# Tracing side-chain changes in a nanobody against ThiS

The target was the sulfur carrier protein ThiS from a Poribacteria bacterium, possibly just one domain of it: MKIRLNGEETEVRLNLSVYELLIALELDPAQSGIAVAVDREVIPKTAWQATELRENSDVEIIRAVQGG

The starting binder was a 126-residue nanobody: DVQLVESGGGLVQAGGSLRLSCAASGFTEITLYDYWGRQAPGKGREWVSGIITINGSTAYASSVKGRFTISRDNAKNTLYLQMNNLKPEDTALYYCVKLVRLGGRLNPLAGLEHYWGQGTQVTVSS

Co-folded model of the target and the binder:
Amino acid sequence: MKIRLNGEETEVRLNLSVYELLIALELDPAQSGIAVAVDREVIPKTAWQATELRENSDVEIIRAVQGG
Amino acid sequence: DVQLVESGGGLVQAGGSLRLSCAASGFTEITLYDYWGRQAPGKGREWVSGIITINGSTAYASSVKGRFTISRDNAKNTLYLQMNNLKPEDTALYYCVKLVRLGGRLNPLAGLEHYWGQGTQVTVSS
């Protein structure tokens, strides 16, 4: 299936949850400073495991940069 | 052949304990994430608990937090779910899922696979 990830069309072979998407992108879902919106709706962290991406989902992942 | 086989289900009285196992065999892919899901009769599938392979981070659904413990034995390639203080609402078919990355992909999301076990029934009597 296809999704849009931060403005870029990306192919995903299976229905990932938001939680699994973060893992696949090598982000730790337990870290603070990650926000996710799907189809312009912010998905709370408690719902990441229950929220599955669908065909043409528009996903935005925003990461707050705190001193490195 | 890739295989996930759950075991350890059964009938137990409320307040009791069970330990589920999910034995993995035939995997050559890199595992990213292992989790347990469950499906009660007439309901949709519910994520229960997961463990991230690279750092061992665990997470739990609020309905099971404090009662269930996920763990993994890498030497045996086996995922566990220790279920304590079981309640009738925990009655479900419990299944394990493995998220793996296949190699050789330019797009890291295109190389992902889910592998599913067939499940083991847990029934908690009141």
């Amino acid at each position: 299936m296809k999704i849009r990830l931060n403005g870029e069309e990306t192919e995903v072979r299976l229905n990932l949850s938001v939680y699994e998407l973060l893992i696949a992108l090598e982000l730790d879902p337990a870290q603070s400073g990650i926000a996710v919106a799907v189809d312009r709706e912010v998905i709370p962290k408690t719902a990441w495991q229950a929220t599955e991406l669908r065909e043409n989902s528009d996903v935005e992942i925003i990461r707050a940069v705190q001193g490195g | 052949d890739v295989q996930l086989v759950e075991s350890g289900g059964g009938l137990v009285q409320a307040g009791g304990s069970l330990r589920l196992s999910c034995a993995a065999s035939g995997f050559t892919e890199i595992t990213l994430y292992d989790y347990w899901g469950r499906q009660a009769p007439g309901k949709g599938r519910e994520w229960v608990s997961g463990i991230i392979t690279i750092n061992g981070s665990t997470a739990y659904a609020s309905s099971v937090k404090g009662r269930f413990t996920i763990s993994r034995d890498n030497a045996k390639n086996t995922l566990y779910l220790q279920m304590n203080n079981l309640k009738p609402e925990d009655t479900a078919l419990y299944y394990c899922v493995k998220l793996v990355r296949l190699g050789g992909r330019l797009n890291p999301l295109a190389g992902l696979e889910h592998y599913w076990g067939q499940g083991t029934q847990v029934t908690v009597s009141s």

The site centred on a helical stretch of the target containing Tyr19, Glu20, Leu21, Ile23, Ala24 and Leu25. Around it lay strand residues such as Val12, loops at Arg13–Leu16 and Glu26–Ala30, and the helical Gln49. The nanobody met this surface with all three binding loops, CDR1 to CDR3, and its framework Trp47. Numbering is sequential along each chain and follows no antibody scheme.

Every structure and effect on binding described here came from computation, not experiment. Each candidate was made from, and compared with, the best binder so far, called the parent.

## 1. Y33I and L112A

With Y33I in CDR1 and L112A in CDR3, the candidate ranked lower. Binder Ile33 kept the tyrosine's contacts with target Tyr19 and Ile23 but not Glu20. Binder Leu112 had rested against target Leu16 and Ala24, whereas alanine only grazed Arg13 and Leu16. The lost packing may have outweighed gains elsewhere, including a hydrogen bond from binder Tyr35 to target Glu20.

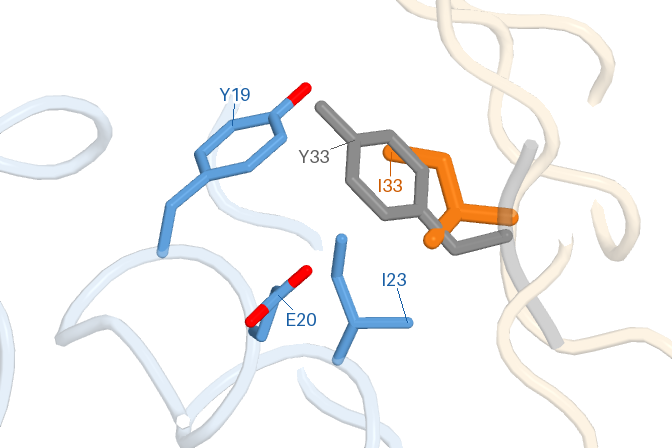
Y33I beside target Tyr19, Glu20 and Ile23, with the old side chain gray, the new one orange and target residues blue. The close-ups each come from a single predicted structure, whose polar contacts are dashed; the text goes by what most predictions agree on, which may be fewer bonds.

## 2. A59H and N107H

The predicted effect of A59H in CDR2 and N107H in CDR3 was negative. Binder His59 settled against target Tyr19 and Ala30, where alanine had only brushed Tyr19 and Gln49. Position 107 stayed marginal, near target Thr10. Binder His114 lost its contact with target Leu14, but the contacts offered no clear explanation.

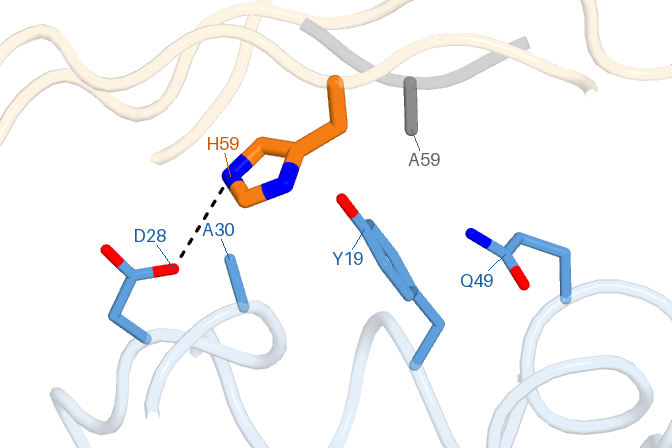
A59H with target Tyr19, Asp28, Ala30 and Gln49.

## 3. Y35N and L112Y

Combining Y35N in CDR1 with L112Y made predicted binding much weaker, and the complex could not be modelled reliably. Binder Tyr35 had made only slight contact with target Glu20. A bulky, hydroxyl-bearing ring may have fitted poorly where binder Leu112 met target Leu16 and Ala24, although Y35N could also have contributed.

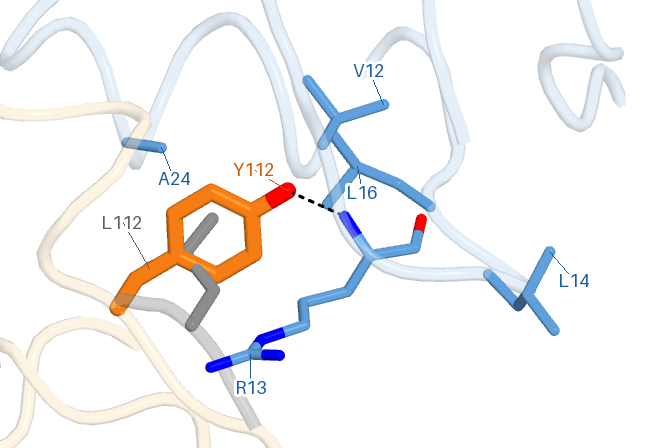
L112Y with target Val12, Arg13, Leu14, Leu16 and Ala24.

## 4. R101Q and L109F

After the CDR3 substitutions R101Q and L109F, predicted affinity fell sharply, leaving no dependable pose. In the parent, binder Arg101 hydrogen-bonded to the backbone of target Ala24, while binder Leu109 nestled among target Thr10, Val12, Leu21 and Leu25. Glutamine is shorter than arginine, and a rigid phenyl ring might have crowded that largely hydrophobic patch.

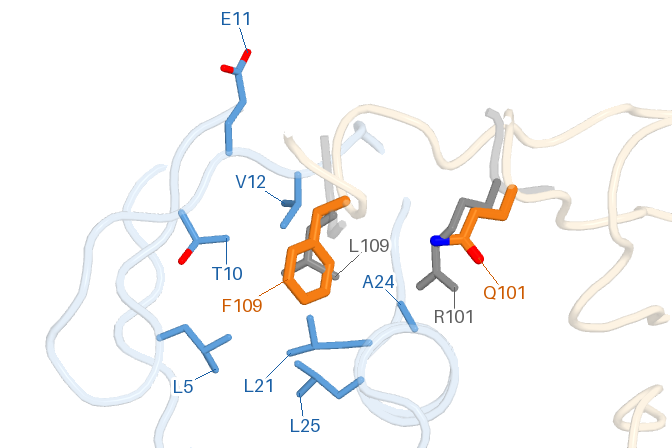
L109F and R101Q with target Val12, Leu21, Ala24, Leu25 and nearby residues.

## 5. E29D and H114Y

The candidate carrying E29D in CDR1 and H114Y in CDR3 underperformed in silico. Binder position 29 had no stable target contact either way. Binder Tyr114 kept histidine's hydrogen bond to target Glu20, exchanged packing against Leu14 for Arg13, and bonded to the Asn15 backbone. These apparent gains did not explain the drop.

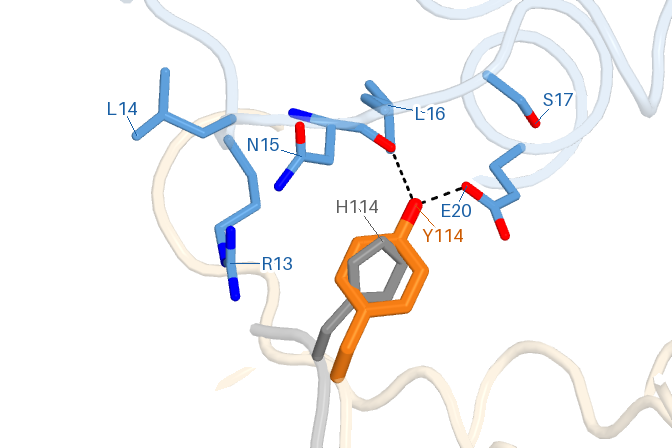
H114Y with target Arg13 through Ser17 and Glu20.

## 6. Y33R and A110P

Y33R, together with A110P in CDR3, ranked far lower and gave no trustworthy complex. Binder Tyr33 had lain against target Tyr19, Glu20 and Ile23, a partly nonpolar surface that may have accommodated arginine's charge poorly. Binder Ala110 had only skimmed target Glu11 and Arg13, but proline restricts the backbone and could have distorted the loop.

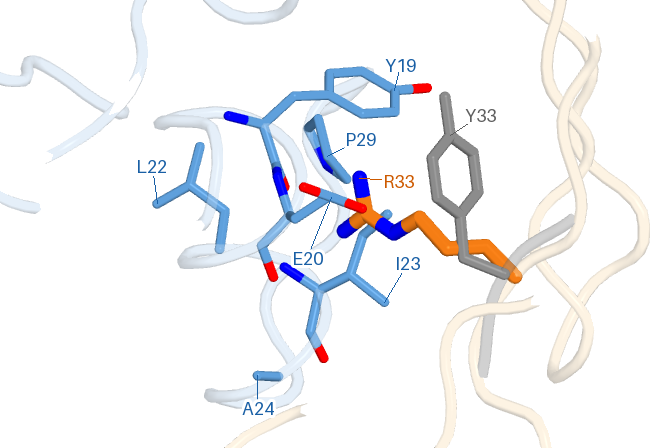
Y33R, laid onto the parent's pose, with target Tyr19, Glu20, Ile23 and nearby residues.

## 7. Y33F and L112Y

Pairing Y33F with L112Y had a strongly negative predicted effect, and the pose was uncertain. Phenylalanine preserved the ring that had met target Tyr19, Glu20 and Ile23, removing only a hydroxyl. Because L112Y was shared with candidate 3, crowding near target Leu16 and Ala24 was the likelier cause, though it was never tested alone.

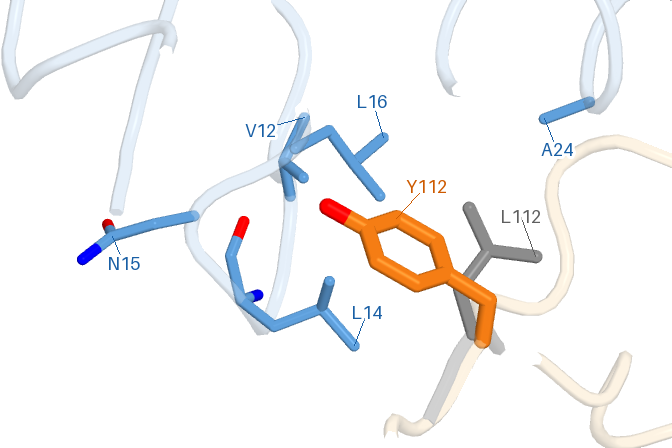
L112Y, superimposed on the parent's pose, with target Val12, Leu14, Asn15, Leu16 and Ala24.

## 8. Y33L and H114W

With Y33L and H114W, predicted affinity rose, and this candidate became the parent. Binder Leu33 held target Tyr19 and Ile23 while releasing Glu20. Binder Trp114 kept the hydrogen bond to target Glu20 and, though it lost Leu14, spread across Arg13, Asn15 and Leu16. Indole combines a hydrogen-bond donor with a broad face, and plausibly helped by covering Leu16, which neither histidine nor tyrosine had done.

Elsewhere, binder Trp47 reached target Tyr19, binder Ser57 hydrogen-bonded to target Asp28, and binder Leu109 formed a backbone-to-backbone bond with target Arg13.

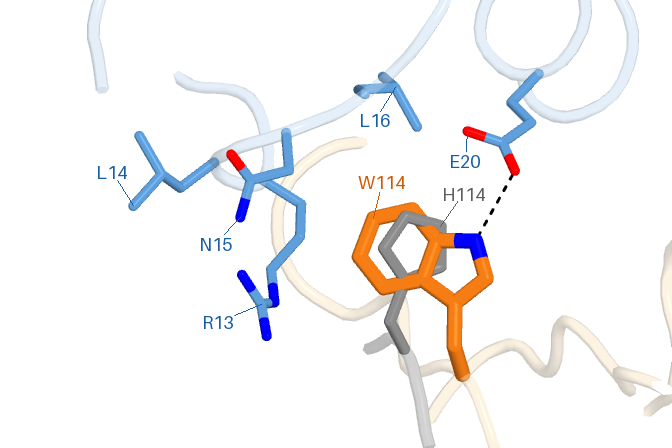
H114W with target Arg13, Leu14, Asn15, Leu16 and Glu20.

## 9. I54R and L99F

Adding I54R in CDR2 and L99F in CDR3 gave a candidate that outperformed the parent in silico and replaced it. Binder Phe99 retained leucine's contact with target Glu20 and extended to Leu16, although binder Leu32 lost target Ala24. Binder Arg54, like isoleucine, hardly met target Glu26. The added hydrophobic packing was a plausible source of the gain, but attraction between arginine and the acidic loop could have helped.

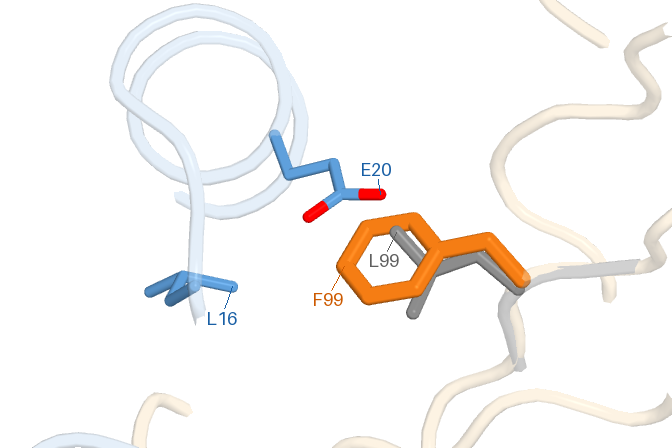
L99F with target Leu16 and Glu20.

## 10. L33Y and F99W

Predicted binding was far weaker with L33Y and F99W, and no reliable pose emerged. Binder Leu33 had contacted target Tyr19 and Ile23, and binder Phe99 the nearby Leu16 and Glu20. Tyrosine had been accommodated in the starting design, so tryptophan, or both enlargements together, may have overfilled this region.

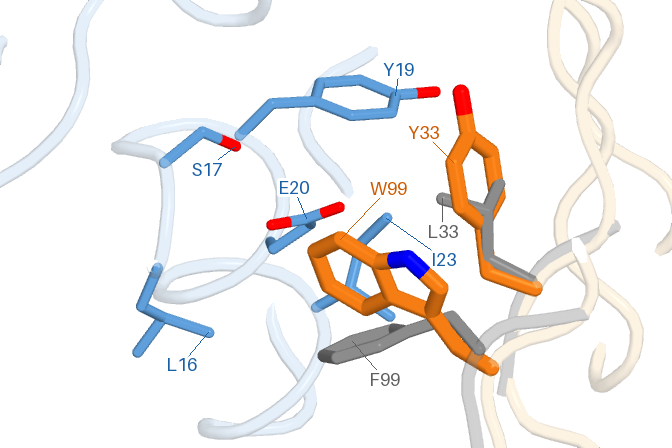
F99W and L33Y, placed on the parent's pose, with target Leu16, Ser17, Tyr19, Glu20 and Ile23.

## 11. S57L and A110E

S57L in CDR2 with A110E ranked much lower. Leucine could not replace binder Ser57's hydrogen bond to target Asp28, and binder Asn55 lost its bond to Asp28 too. Binder Glu110 gave up alanine's faint contacts with target Glu11, Val12 and Arg13. Hydrogen bonds from binder Asn107 and Leu109 to the backbones of target Glu11 and Arg13 also vanished, so either region could have been responsible.

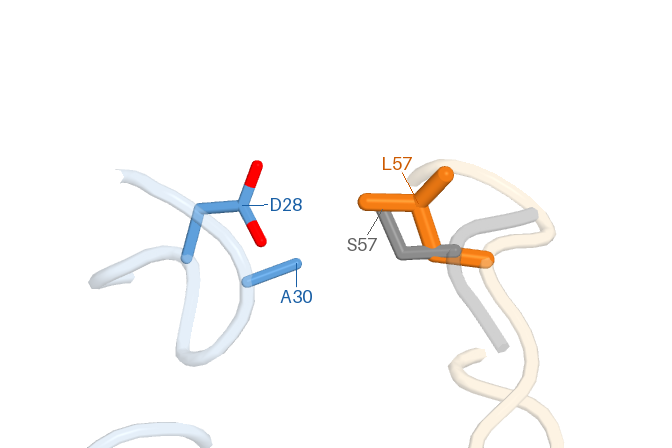
S57L with target Asp28 and Ala30.

## 12. R101K and L109I

The conservative pair R101K and L109I lowered predicted affinity. Binder Lys101 kept the charge but lost the bond to the target Ala24 backbone, suggesting that arginine's reach and geometry mattered. Binder Ile109 still met target Val12, Leu21 and Leu25 and added Thr10, but lost Ala24 and the backbone bond with Arg13.

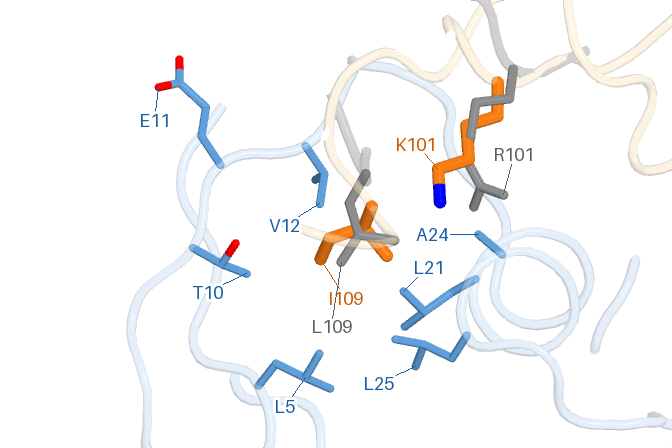
L109I and R101K with target Thr10, Val12, Leu21, Ala24, Leu25 and nearby residues.

## 13. I30G, L102R, R105S and P108L

With I30G in CDR1 and L102R, R105S and P108L in CDR3, the candidate ranked higher and became the parent. None of these binder positions had steadily touched the target, and only Leu108 now did, lying against target Leu25 and Glu26. Its nonpolar side chain plausibly extended the interface, though the other substitutions may have affected loop shape.

Binder Leu32 regained target Ala24. The improvement came even though binder Leu109 lost Ala24, and binder Asn107 and Leu109 lost their bonds to the target backbone.

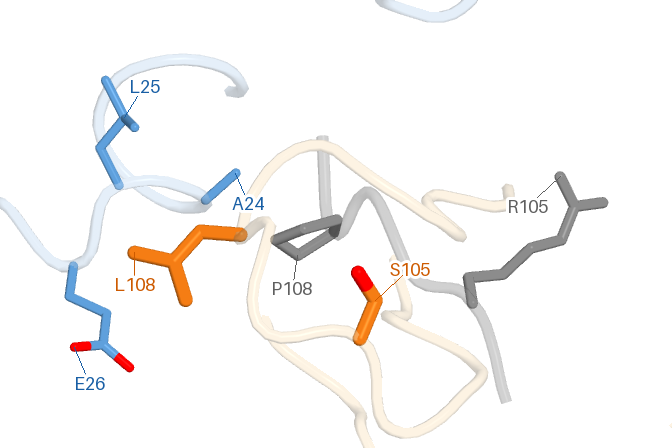
P108L and R105S with target Ala24, Leu25 and Glu26.

## 14. I52N, N55Q, L108Y and L109V

For I52N and N55Q in CDR2, combined with L108Y and L109V, the predicted effect was negative. Binder Asn52 kept target Ile23 but lost Pro29, and binder Gln55 touched target Asp28 without asparagine's hydrogen bond. Binder Tyr108 preserved leucine's contacts, while the shorter Val109 no longer reached target Leu21. A new salt bridge from binder Arg54 to target Glu26, replacing a bond to its backbone, apparently did not compensate.

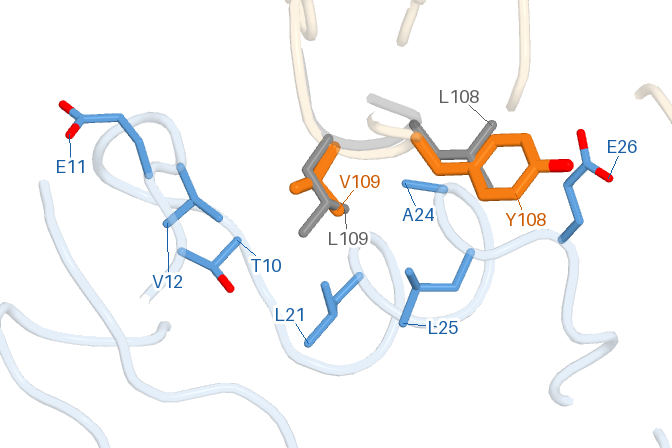
L109V and L108Y with target Val12, Leu21, Leu25, Glu26 and nearby residues.

## 15. F99M and L108W

F99M with L108W underperformed in silico by a wide margin. Binder Met99 kept target Glu20 but traded Leu16 for Ile23, and binder Trp108 met the same target Leu25 and Glu26 as leucine had. Losing the ring against Leu16 may have hurt, but these modest contact changes did not account for so large a fall.

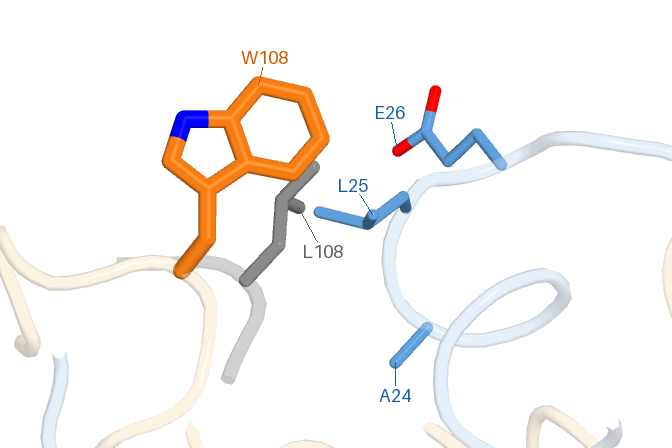
L108W with target Ala24, Leu25 and Glu26.

## 16. L33I and L109I

Two isomer swaps, L33I and L109I, weakened predicted binding. Binder Ile33 still met target Tyr19 and Ile23, while binder Ile109 gained target Thr10 and lost Leu21. Isoleucine branches closer to the backbone than leucine, so it may have fitted less snugly at either position.

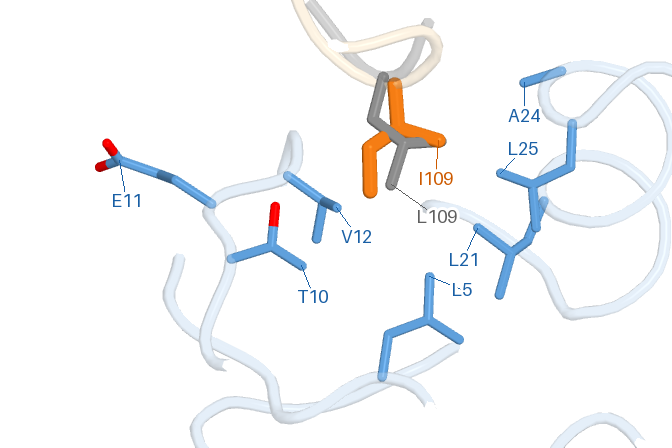
L109I with target Thr10, Val12, Leu21, Leu25 and nearby residues.

## 17. R54V, N55K, F99S and R101Y

Predicted affinity dropped steeply with R54V, N55K, F99S and R101Y, and the binder's placement was unreliable. In the parent, binder Arg54 and Arg101 bonded to the backbones of target Glu26 and Ala24, respectively, and binder Asn55 to target Asp28. Serine was also too small to mimic binder Phe99 against target Leu16 and Glu20. No single cause could be identified.

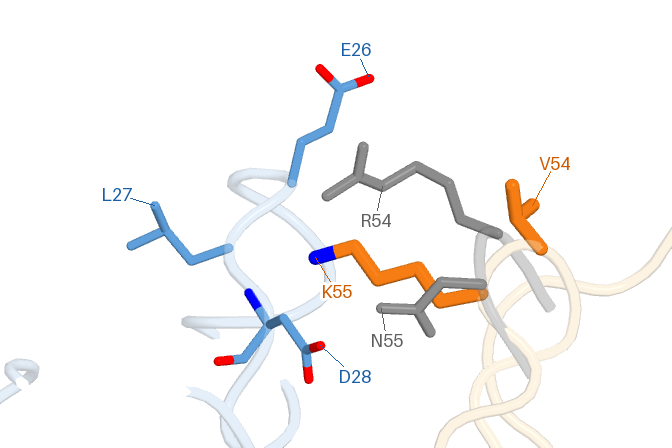
R54V and N55K, overlaid on the parent's pose, with target Glu26, Leu27 and Asp28.

## 18. I52F and R101F

The candidate with I52F and R101F ranked far below the parent, without a credible pose. A ring may have been too bulky where binder Ile52 met target Ile23 and Pro29. Phenylalanine's side chain also could not supply binder Arg101's hydrogen bond to the target Ala24 backbone.

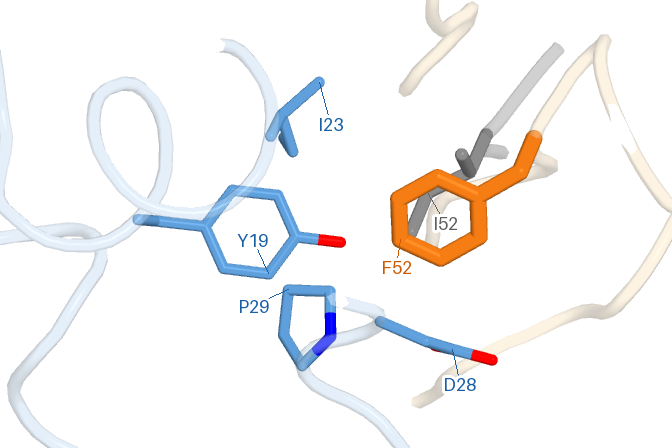
I52F with target Tyr19, Ile23, Asp28 and Pro29.

## The resulting design and what the predictions favored

Candidate 13 was the best overall. It ranked far higher than the start, had a confidently modelled interface, and carried I30G, Y33L, I54R, L99F, L102R, R105S, P108L and H114W.

Its sequence was: DVQLVESGGGLVQAGGSLRLSCAASGFTEGTLLDYWGRQAPGKGREWVSGIITRNGSTAYASSVKGRFTISRDNAKNTLYLQMNNLKPEDTALYYCVKFVRRGGSLNLLAGLEWYWGQGTQVTVSS

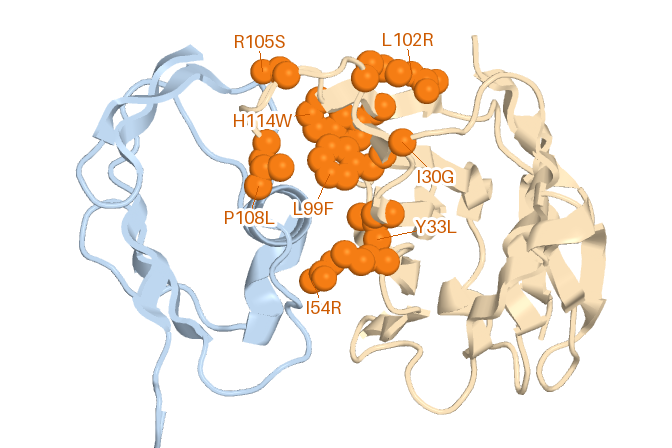
The whole final complex, with the target pale blue, the binder pale orange and side chains that differ from the start as orange spheres.

Because substitutions always came in groups, each positional preference was an inference. The predictions favored closely fitted nonpolar side chains along the target helix. Binder Leu33 and Ile52 together covered target Tyr19, Ile23 and Pro29, with binder Trp47 also against Tyr19. Binder Leu32 and Leu112 met target Ala24, and binder Leu108 and Leu109 covered target Val12, Leu21, Leu25 and Glu26. Near target Leu16 and Glu20, the favored binder residues were aromatic: Phe99 and the hydrogen-bonding Trp114.

On the polar side, the predictions favored binder Arg101 and Arg54 bonding to the backbones of target Ala24 and Glu26, and the short binder Asn55 and Ser57 bonding to target Asp28.

They argued against replacing binder Arg101 or Leu109, even conservatively, or removing the hydrogen-bond donors facing target Asp28. They also disfavored aromatic rings at binder positions 52, 108 and 112, proline or glutamate at 110, and tryptophan, methionine or serine in place of Phe99. Extra bulk appeared to help only where this target had room for it.